Substitutions in a minibinder designed against a Sphingomonas cupin domain protein

The target was a cupin domain-containing protein from Sphingomonas. Its binding site lay mainly on strands and loops, where exposed aromatic side chains sat among charged ones.

Target sequence: MRIFGLMAACALATSASAQTDPTAFAKSAEVKAMVASMAHDIKPTEEMLYRPLLAQAPYTVAIEYWVKPKQAASHLKEAEFVTVLEGSGTLVSGGTLKNAHHWYDETDGGEIVGGTTRALKPGDTFFVPEGTPHWFGIDGGKLVMLTMHVPRPAH

Starting sequence of the 65-residue helical minibinder: MDIEEFIRFLRLFDEKSAKEIAKEYSKKDREFLIRILKEVENPPEPYRETSQYKKMLKILKEFLE

A model of the two together, with the target as the first chain:
């Protein structure tokens, strides 16, 4: 039981690829396969699944597979870039959060008052600035989004 | 990766993905995972009953115990 085995595993192609070409990349077939896998994996008790697609610290590009709404949220230290891949739904954004709770830089729970409602369909793309309340409604069974949380620079 | 960001990822990531990152850190920085567990063991009440919190706590205990 030696660290050599772990070093060999860590020296696999991923390490070499990162040094010569640091691009994170997913083929369209891989994106479709992940969405299909999430459709199979989601449990009846779950509202949504969040699965990383491309990890490029400090950024994570992820797929969000939603089947039921959750409470509204806002992210105090990051924005969110979104494009809709599949399904349909509703975005409610802006306004203020009523009866929300704080934990770390997240503010969620409660409901949005005074927000703007938009229908969502595949290809729709939006950007939620830091601290902006948002909520997703689900129409027709699912809403599948490609997302990236964009952290605020330290300065 | 800082503590706050890691907690957010464990809360957000589905169980498969969350287990993979927790497993990685249990090997490369076990002390970091111990600090994470201490940080989250007393959440604000609304979060304690969420499935995301319960999943996160279960995963942390699985790789630290």
């Amino acid at each position: 039981m030696r660290i050599f085995g772990l070093m060999a595993a860590c020296a696999l192609a991923t390490s070499a690829s990162a040094q010569t070409d640091p691009t994170a990349f997913a083929k369209s077939a891989e994106v479709k396969a992940m969405v299909a896998s999430m459709a199979h994996d989601i449990k009846p008790t779950e509202e949504m699944l969040y699965r990383p697609l491309l990890a490029q610290a400090p950024y994570t590009v992820a797929i969000e597979y939603w089947v039921k709404p959750k409470q509204a949220a806002s992210h105090l230290k990051e924005a969110e870039f979104v494009t809709v891949l599949e399904g349909s739904g509703t975005l409610v954004s802006g306004g203020t959060l009523k009866n929300a709770h704080h934990w770390y830089d997240e503010t969620d729970g409660g409901e949005i008052v005074g927000g703007t409602t938009r229908a969502l369909k595949p290809g729709d793309t939006f950007f939620v600035p830091e601290g902006t309340p948002h909520w997703f409604g689900i129409d027709g069974g699912k809403l599948v989004m490609l997302t990236m949380h964009v952290p605020r620079p330290a300065h | 990766m800082d503590i706050e960001e890691f907690i957010r990822f464990l809360r957000l990531f589905d169980e498969k993905s969350a287990k993979e990152i927790a497993k990685e850190y249990s090997k490369k920085d076990r002390e970091f995972l111990i600090r994470i567990l201490k940080e989250v063991e007393n959440p604000p009440e609304p979060y304690r009953e969420t499935s995301q919190y319960k999943k996160m706590l279960k995963i942390l205990k699985e790789f630290l115990e």

All structures and changes in binding described here were computed, and none was measured.

In the starting design, binder helix 1 lay against target Tyr50, Trp103 and Tyr104, and the following loop met the target strand running from Leu49 to Pro52. Binder residues from helices 3 to 5 gathered around target Trp103. Each round applied its substitutions to the best design so far and was compared with it.

Round 1 introduced R8E+K16S, and predicted affinity fell sharply. Binder Arg8 in helix 1 had formed salt bridges with target Glu78 and Glu106, and Lys16 in helix 2 had paired with target Asp41. The variant could not be placed reliably on the target. A carboxylate facing the glutamates would probably be repelled, although the loss of the lysine may also have mattered. The starting design was retained.

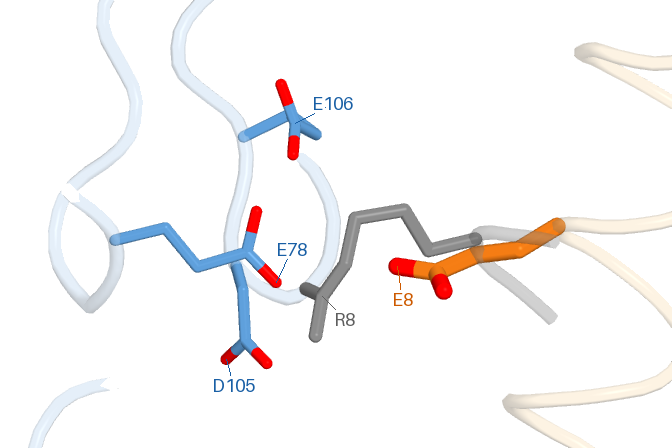
Binder R8E near target Glu78, Asp105 and Glu106, with the old side chain in gray, the new one in orange and target residues in blue. These views use one predicted model apiece and draw its polar contacts as dashes; the text counts only contacts that most of the models share.

In round 2, D14N+E39Q was computed to be strongly unfavorable and was discarded. Binder Asp14, in the loop after helix 1, had touched target Leu49, hydrogen-bonded backbone to backbone with Tyr50 and formed a salt bridge with Arg51. Binder Glu39 in helix 3 had rested against target Tyr104 and hydrogen-bonded to it. No dependable binding geometry emerged. Both amides preserve shape while removing charge, which suggests that at least one of these charges was useful.

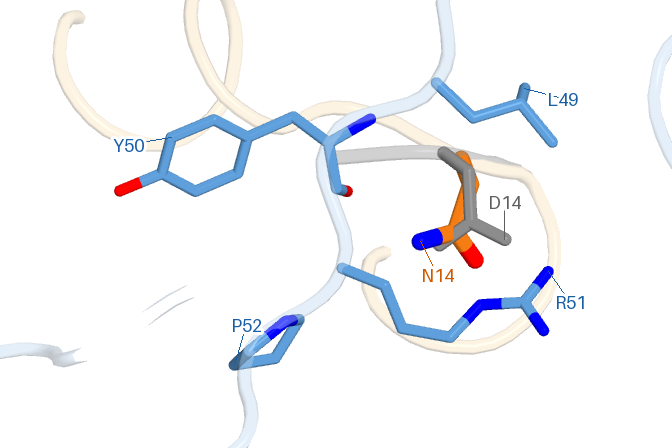
Binder D14N beside target Leu49, Tyr50, Arg51 and Pro52, with the variant superimposed on the earlier design's pose.

S17L+M56Y, in round 3, was expected to reduce affinity and was not kept. Binder Leu17 in helix 2 lay against target Pro52, as serine had. In helix 5, Met56 had grazed target Trp103, whereas Tyr56 found no lasting contact. The binder shifted, gaining some helix 1 contacts but separating its Arg11 from target Trp103 and its Phe13 from target Pro52. The larger side chains may have disturbed how it sat.

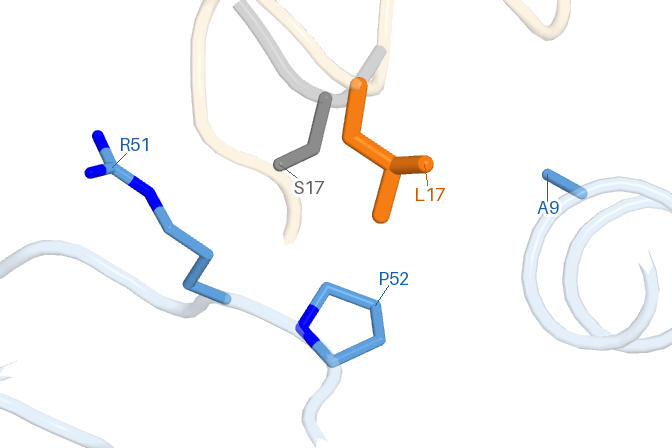
Binder S17L with target Ala9, Arg51 and Pro52.

With F13L+P46K in round 4, predicted affinity fell, and the starting design again stayed. Binder loop residue Phe13 had packed against target Tyr50 and Pro52, and Pro46 in helix 4 against target His101. The variant's placement was uncertain. Leucine offers less flat surface to those rings, and lysine lacks the rigidity of proline, so either could have been responsible.

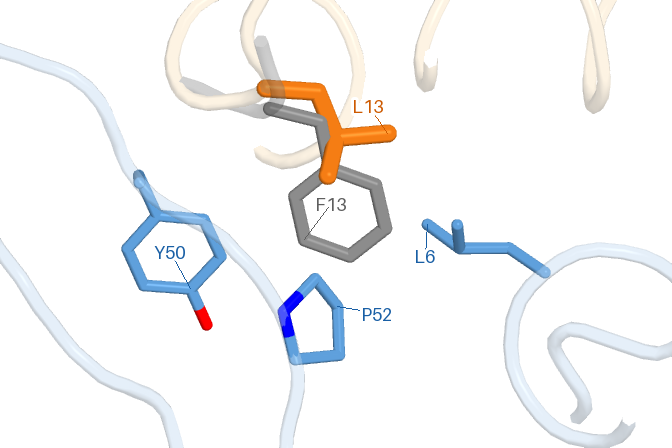
Binder F13L with target Leu6, Tyr50 and Pro52.

Round 5 tested L12F+P44A, which was computed to be highly unfavorable and was dropped. Binder Leu12 in helix 1 had contacted target Tyr50, and loop residue Pro44 had lain against target Trp103. Crowding by phenylalanine or a looser loop beside the tryptophan was plausible, but there was no trustworthy model of the complex to distinguish them.

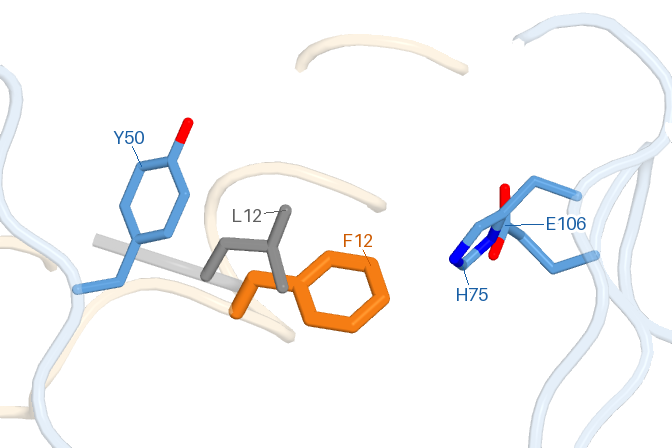
Binder L12F with target Tyr50, His75 and Glu106.

Round 6 introduced L12R+S51K, and predicted affinity rose sharply. Binder Arg12 kept the contact with target Tyr50, reached His149 and formed salt bridges with Glu78 and Glu106. Arginine appears suited to this spot because its hydrocarbon stem can lie against a ring while its charged tip reaches nearby acids. In binder helix 5, Ser51 had lacked a stable partner, whereas Lys51 paired with target Glu47. As the binder repositioned, its Arg11 gained a hydrogen bond to the backbone of target Trp103 and its Arg8 lost the bridge to target Glu106. The contributions of the two substitutions could not be separated, and the variant became the best design so far.

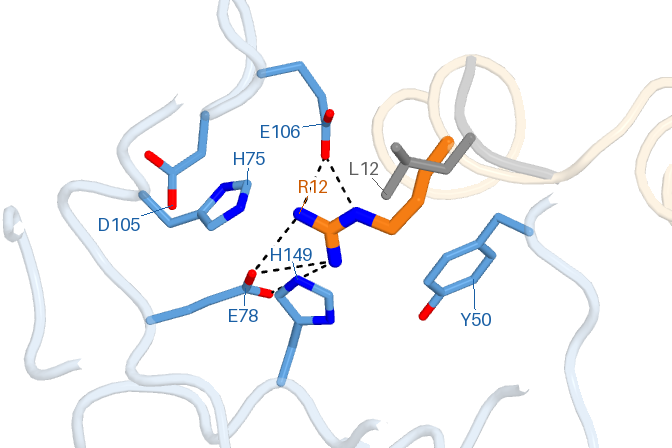
Binder L12R with target Tyr50, Glu78, Glu106 and His149.

In round 7, R11E+V40N was expected to reduce affinity greatly and was rejected. Binder Arg11 had packed against target Trp103 and Glu106, besides bonding to the tryptophan's backbone, and Val40 in helix 3 had also touched that tryptophan. The variant had no well-defined position on the target. An acid beside a glutamate and a polar amide against an indole ring were both likely liabilities.

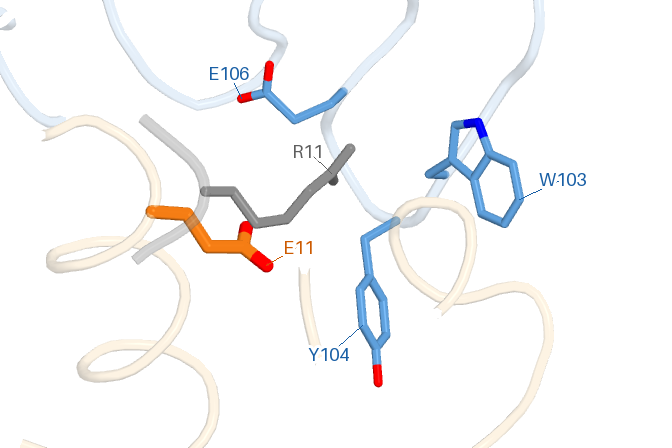
Binder R11E with target Trp103, Tyr104 and Glu106.

R11Q+D14N followed in round 8, with a large fall in predicted affinity, and was set aside. Binder Gln11 still touched target Trp103 but lost the hydrogen bond to its backbone and the contact with Glu106. Binder Asn14 left target Leu49, Tyr50 and Arg51 for Met48. The binder moved, and its Phe13 and Ser17 came away from target Pro52. Together with round 2, this suggested that Asp14 helped align the binder along the target strand, although D14N was never tested alone.

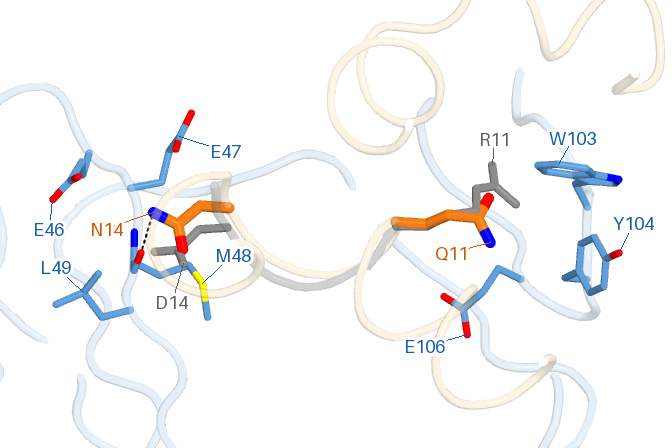
Binder R11Q+D14N with target Met48, Leu49, Trp103 and Glu106, the old binder superimposed on the new pose.

The round 9 pair, I7A+K16R, was computed to be markedly unfavorable and was not adopted. Binder Ile7 in helix 1 had packed against target Tyr104, while the smaller Ala7 met Trp103 instead. Binder Arg16 exchanged the salt bridge with target Asp41 for a hydrogen bond to its backbone and paired with Glu46, but lay near the positive Lys43 and Arg51. In the shifted complex, binder Asp14 lost its backbone bond to target Tyr50. The new contacts apparently did not compensate for those displaced.

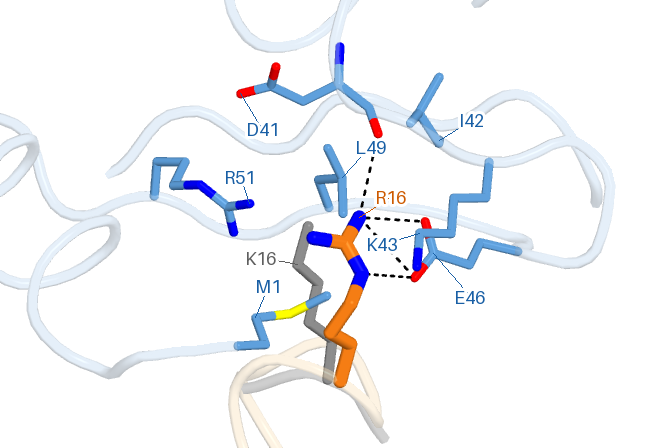
Binder K16R with target Asp41, Lys43, Glu46 and Arg51, the old binder superimposed on the new pose.

With E5R+R12Y in round 10, predicted affinity fell steeply, leaving the round 6 design in place. Binder Glu5 in helix 1 had only brushed target Pro58, whereas Arg5 paired with target Glu78 and touched Pro151. Binder Tyr12 stayed against target Tyr50 but lost His149 and the bridges to Glu78 and Glu106. This implied that a positive charge elsewhere on the helix could not stand in for Arg12.

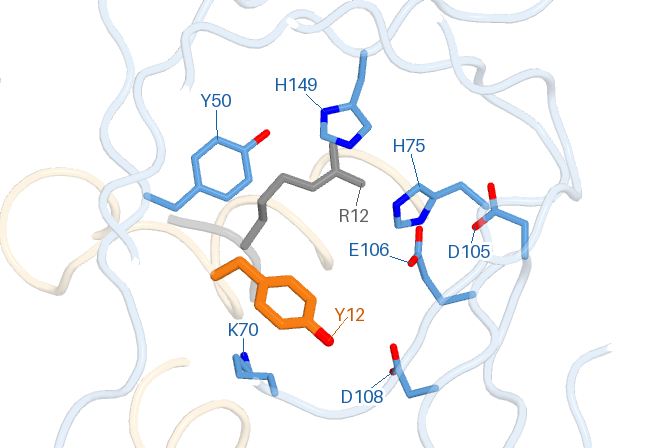
Binder R12Y with target Tyr50, His75, Glu106 and His149.

Round 11 tested I36V+Y47F, which was expected to enhance affinity. Binder position 36 in helix 3 made no persistent target contact with either side chain. In helix 4, Tyr47 had packed against target His101, His102, Trp103 and Asp108 and hydrogen-bonded to the backbone from His101 to Trp103. Phe47 kept the packing without the hydrogen bonds. Those bonds may not have repaid the cost of removing the hydroxyl from water, or Val36 may have helped within the binder; the contacts alone did not explain the gain. Both substitutions were carried forward in the new best design so far.

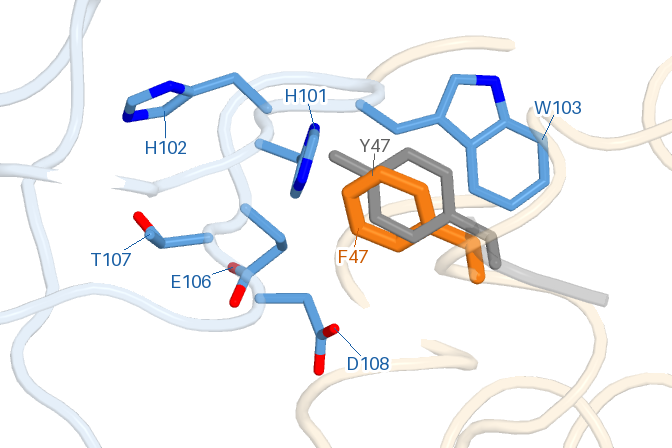
Binder Y47F with target His101, His102, Trp103 and Asp108.

In round 12, I7P+E15L was computed to be strongly unfavorable and was discarded. Binder Pro7 lost the contact that isoleucine had made with target Tyr104, and Leu15 in helix 2 lost the glutamate's salt bridge with target Lys43. The binder shifted, also parting its Lys16 from target Asp41. Proline cannot donate a backbone hydrogen bond and may additionally have distorted helix 1.

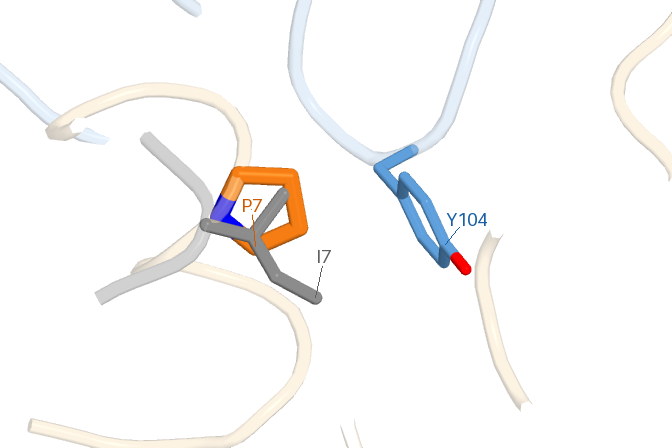
Binder I7P with target Tyr104.

E5M+R12V came in round 13, and predicted affinity fell. Binder Met5 packed against target Pro58, which glutamate had scarcely reached. Binder Val12 touched target Tyr50 and Glu106 but gave up His149 and the arginine's salt bridges. Added nonpolar contact, including that of binder Phe13 with target Thr60, seemed insufficient to replace the charge pairing, and the variant was dropped.

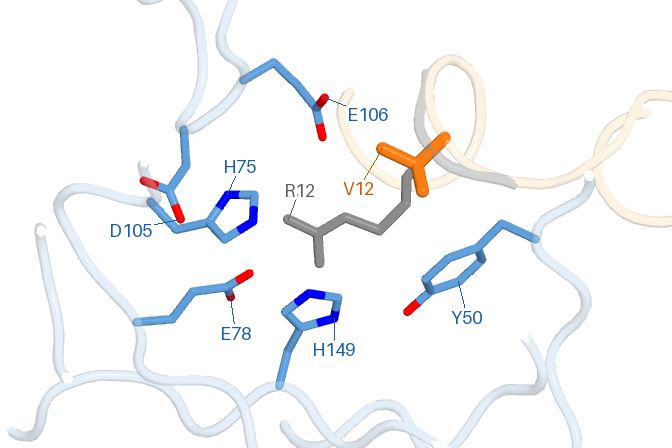
Binder R12V with target Tyr50, Glu78, Glu106 and His149.

Round 14 introduced E4D+E15D, which was expected to reduce affinity and was not kept. Binder Glu4 in helix 1 had paired with target Lys77 and lain against Tyr104, while Asp4 hardly reached either. Binder Asp15 lost the bridge to target Lys43 and sat near the like-charged Glu46. Binder Lys51 also parted from target Glu47. Since both substitutions conserved charge, side-chain length probably mattered.

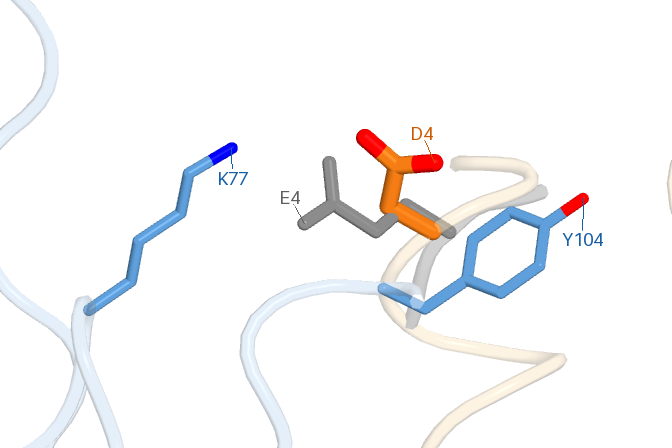
Binder E4D with target Lys77 and Tyr104.

With E20I+V40I in round 15, predicted affinity was essentially unchanged, and the best design so far stood. Binder Glu20 in helix 2 had made only glancing contact with target Gly5, and Ile20 had no consistent partner. Binder Ile40 packed against target Trp103 as valine had. A shift brought binder Phe47 against target Glu106 and Thr107 but cost binder Arg11 its hydrogen bond to the target backbone, changes that may have offset one another.

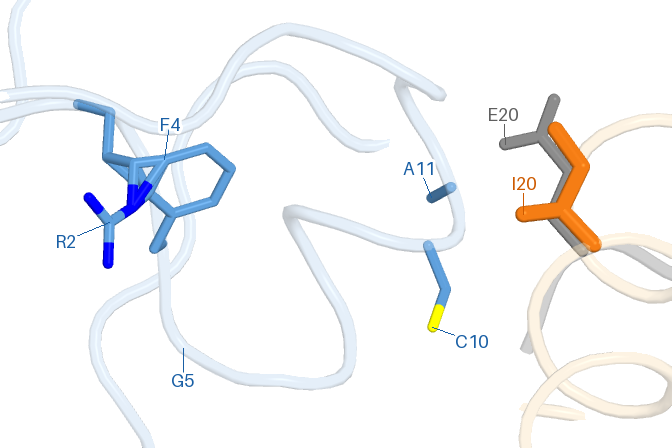
Binder E20I with target Arg2, Phe4 and Gly5.

In round 16, R8N+R11F was computed to be roughly neutral and was not adopted. Binder Asn8 gave up the salt bridge with target Glu78 but touched Asp105 and hydrogen-bonded to its backbone. Binder Phe11 lost the bond to the backbone of target Trp103 yet packed against Trp103, Tyr104 and Glu106. Neither arginine therefore appeared indispensable when other contacts took its place.

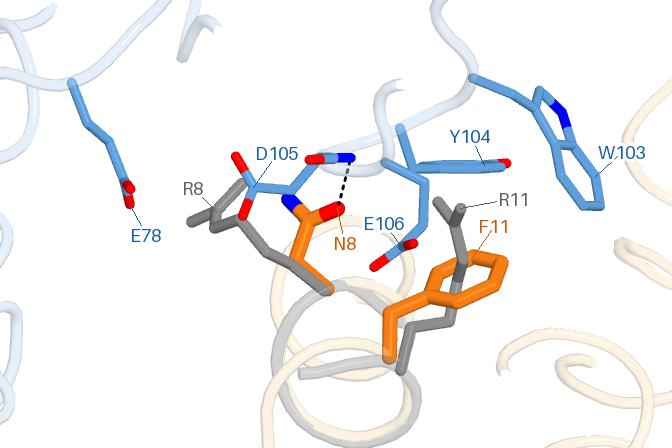
Binder R8N+R11F with target Glu78, Trp103, Tyr104, Asp105 and Glu106.

The best design overall was that of round 11, carrying L12R+I36V+Y47F+S51K. Its predicted affinity was far above that of the starting design, and its interface was modelled with confidence.

Final sequence: MDIEEFIRFLRRFDEKSAKEIAKEYSKKDREFLIRVLKEVENPPEPFRETKQYKKMLKILKEFLE

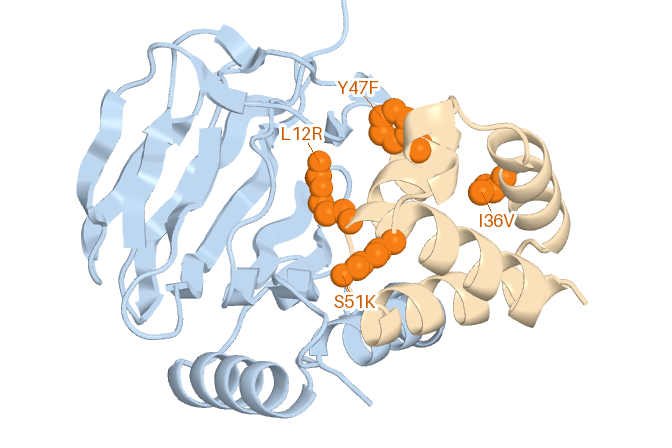
The whole final complex, with the target in pale blue, the binder in pale orange and side chains that differ from the start as orange spheres.

Because substitutions came in pairs, preferences at single positions remained inferences. The predictions favored arginine at binder position 12, lying against target Tyr50 and pairing with Glu78 and Glu106, together with lysine at binder position 51 opposite target Glu47. Along the target strand from Leu49 to Pro52, they favored an aromatic Phe13 and a charged Asp14 in the binder. Target Trp103 and Tyr104 were best covered by largely nonpolar binder residues: Ile7, valine or isoleucine at 40, Pro44, Phe47 (introduced with Val36), and a large side chain such as arginine or phenylalanine at 11. Binder Glu4, Glu15 and Lys16 supplied the charge and reach to meet target Lys77, Lys43 and Asp41, respectively. The predictions disfavored binders with acids at 8 or 11, uncharged residues at 12 or 14, alanine or proline at 7, a polar residue at 40, or shortened acids at 4 and 15.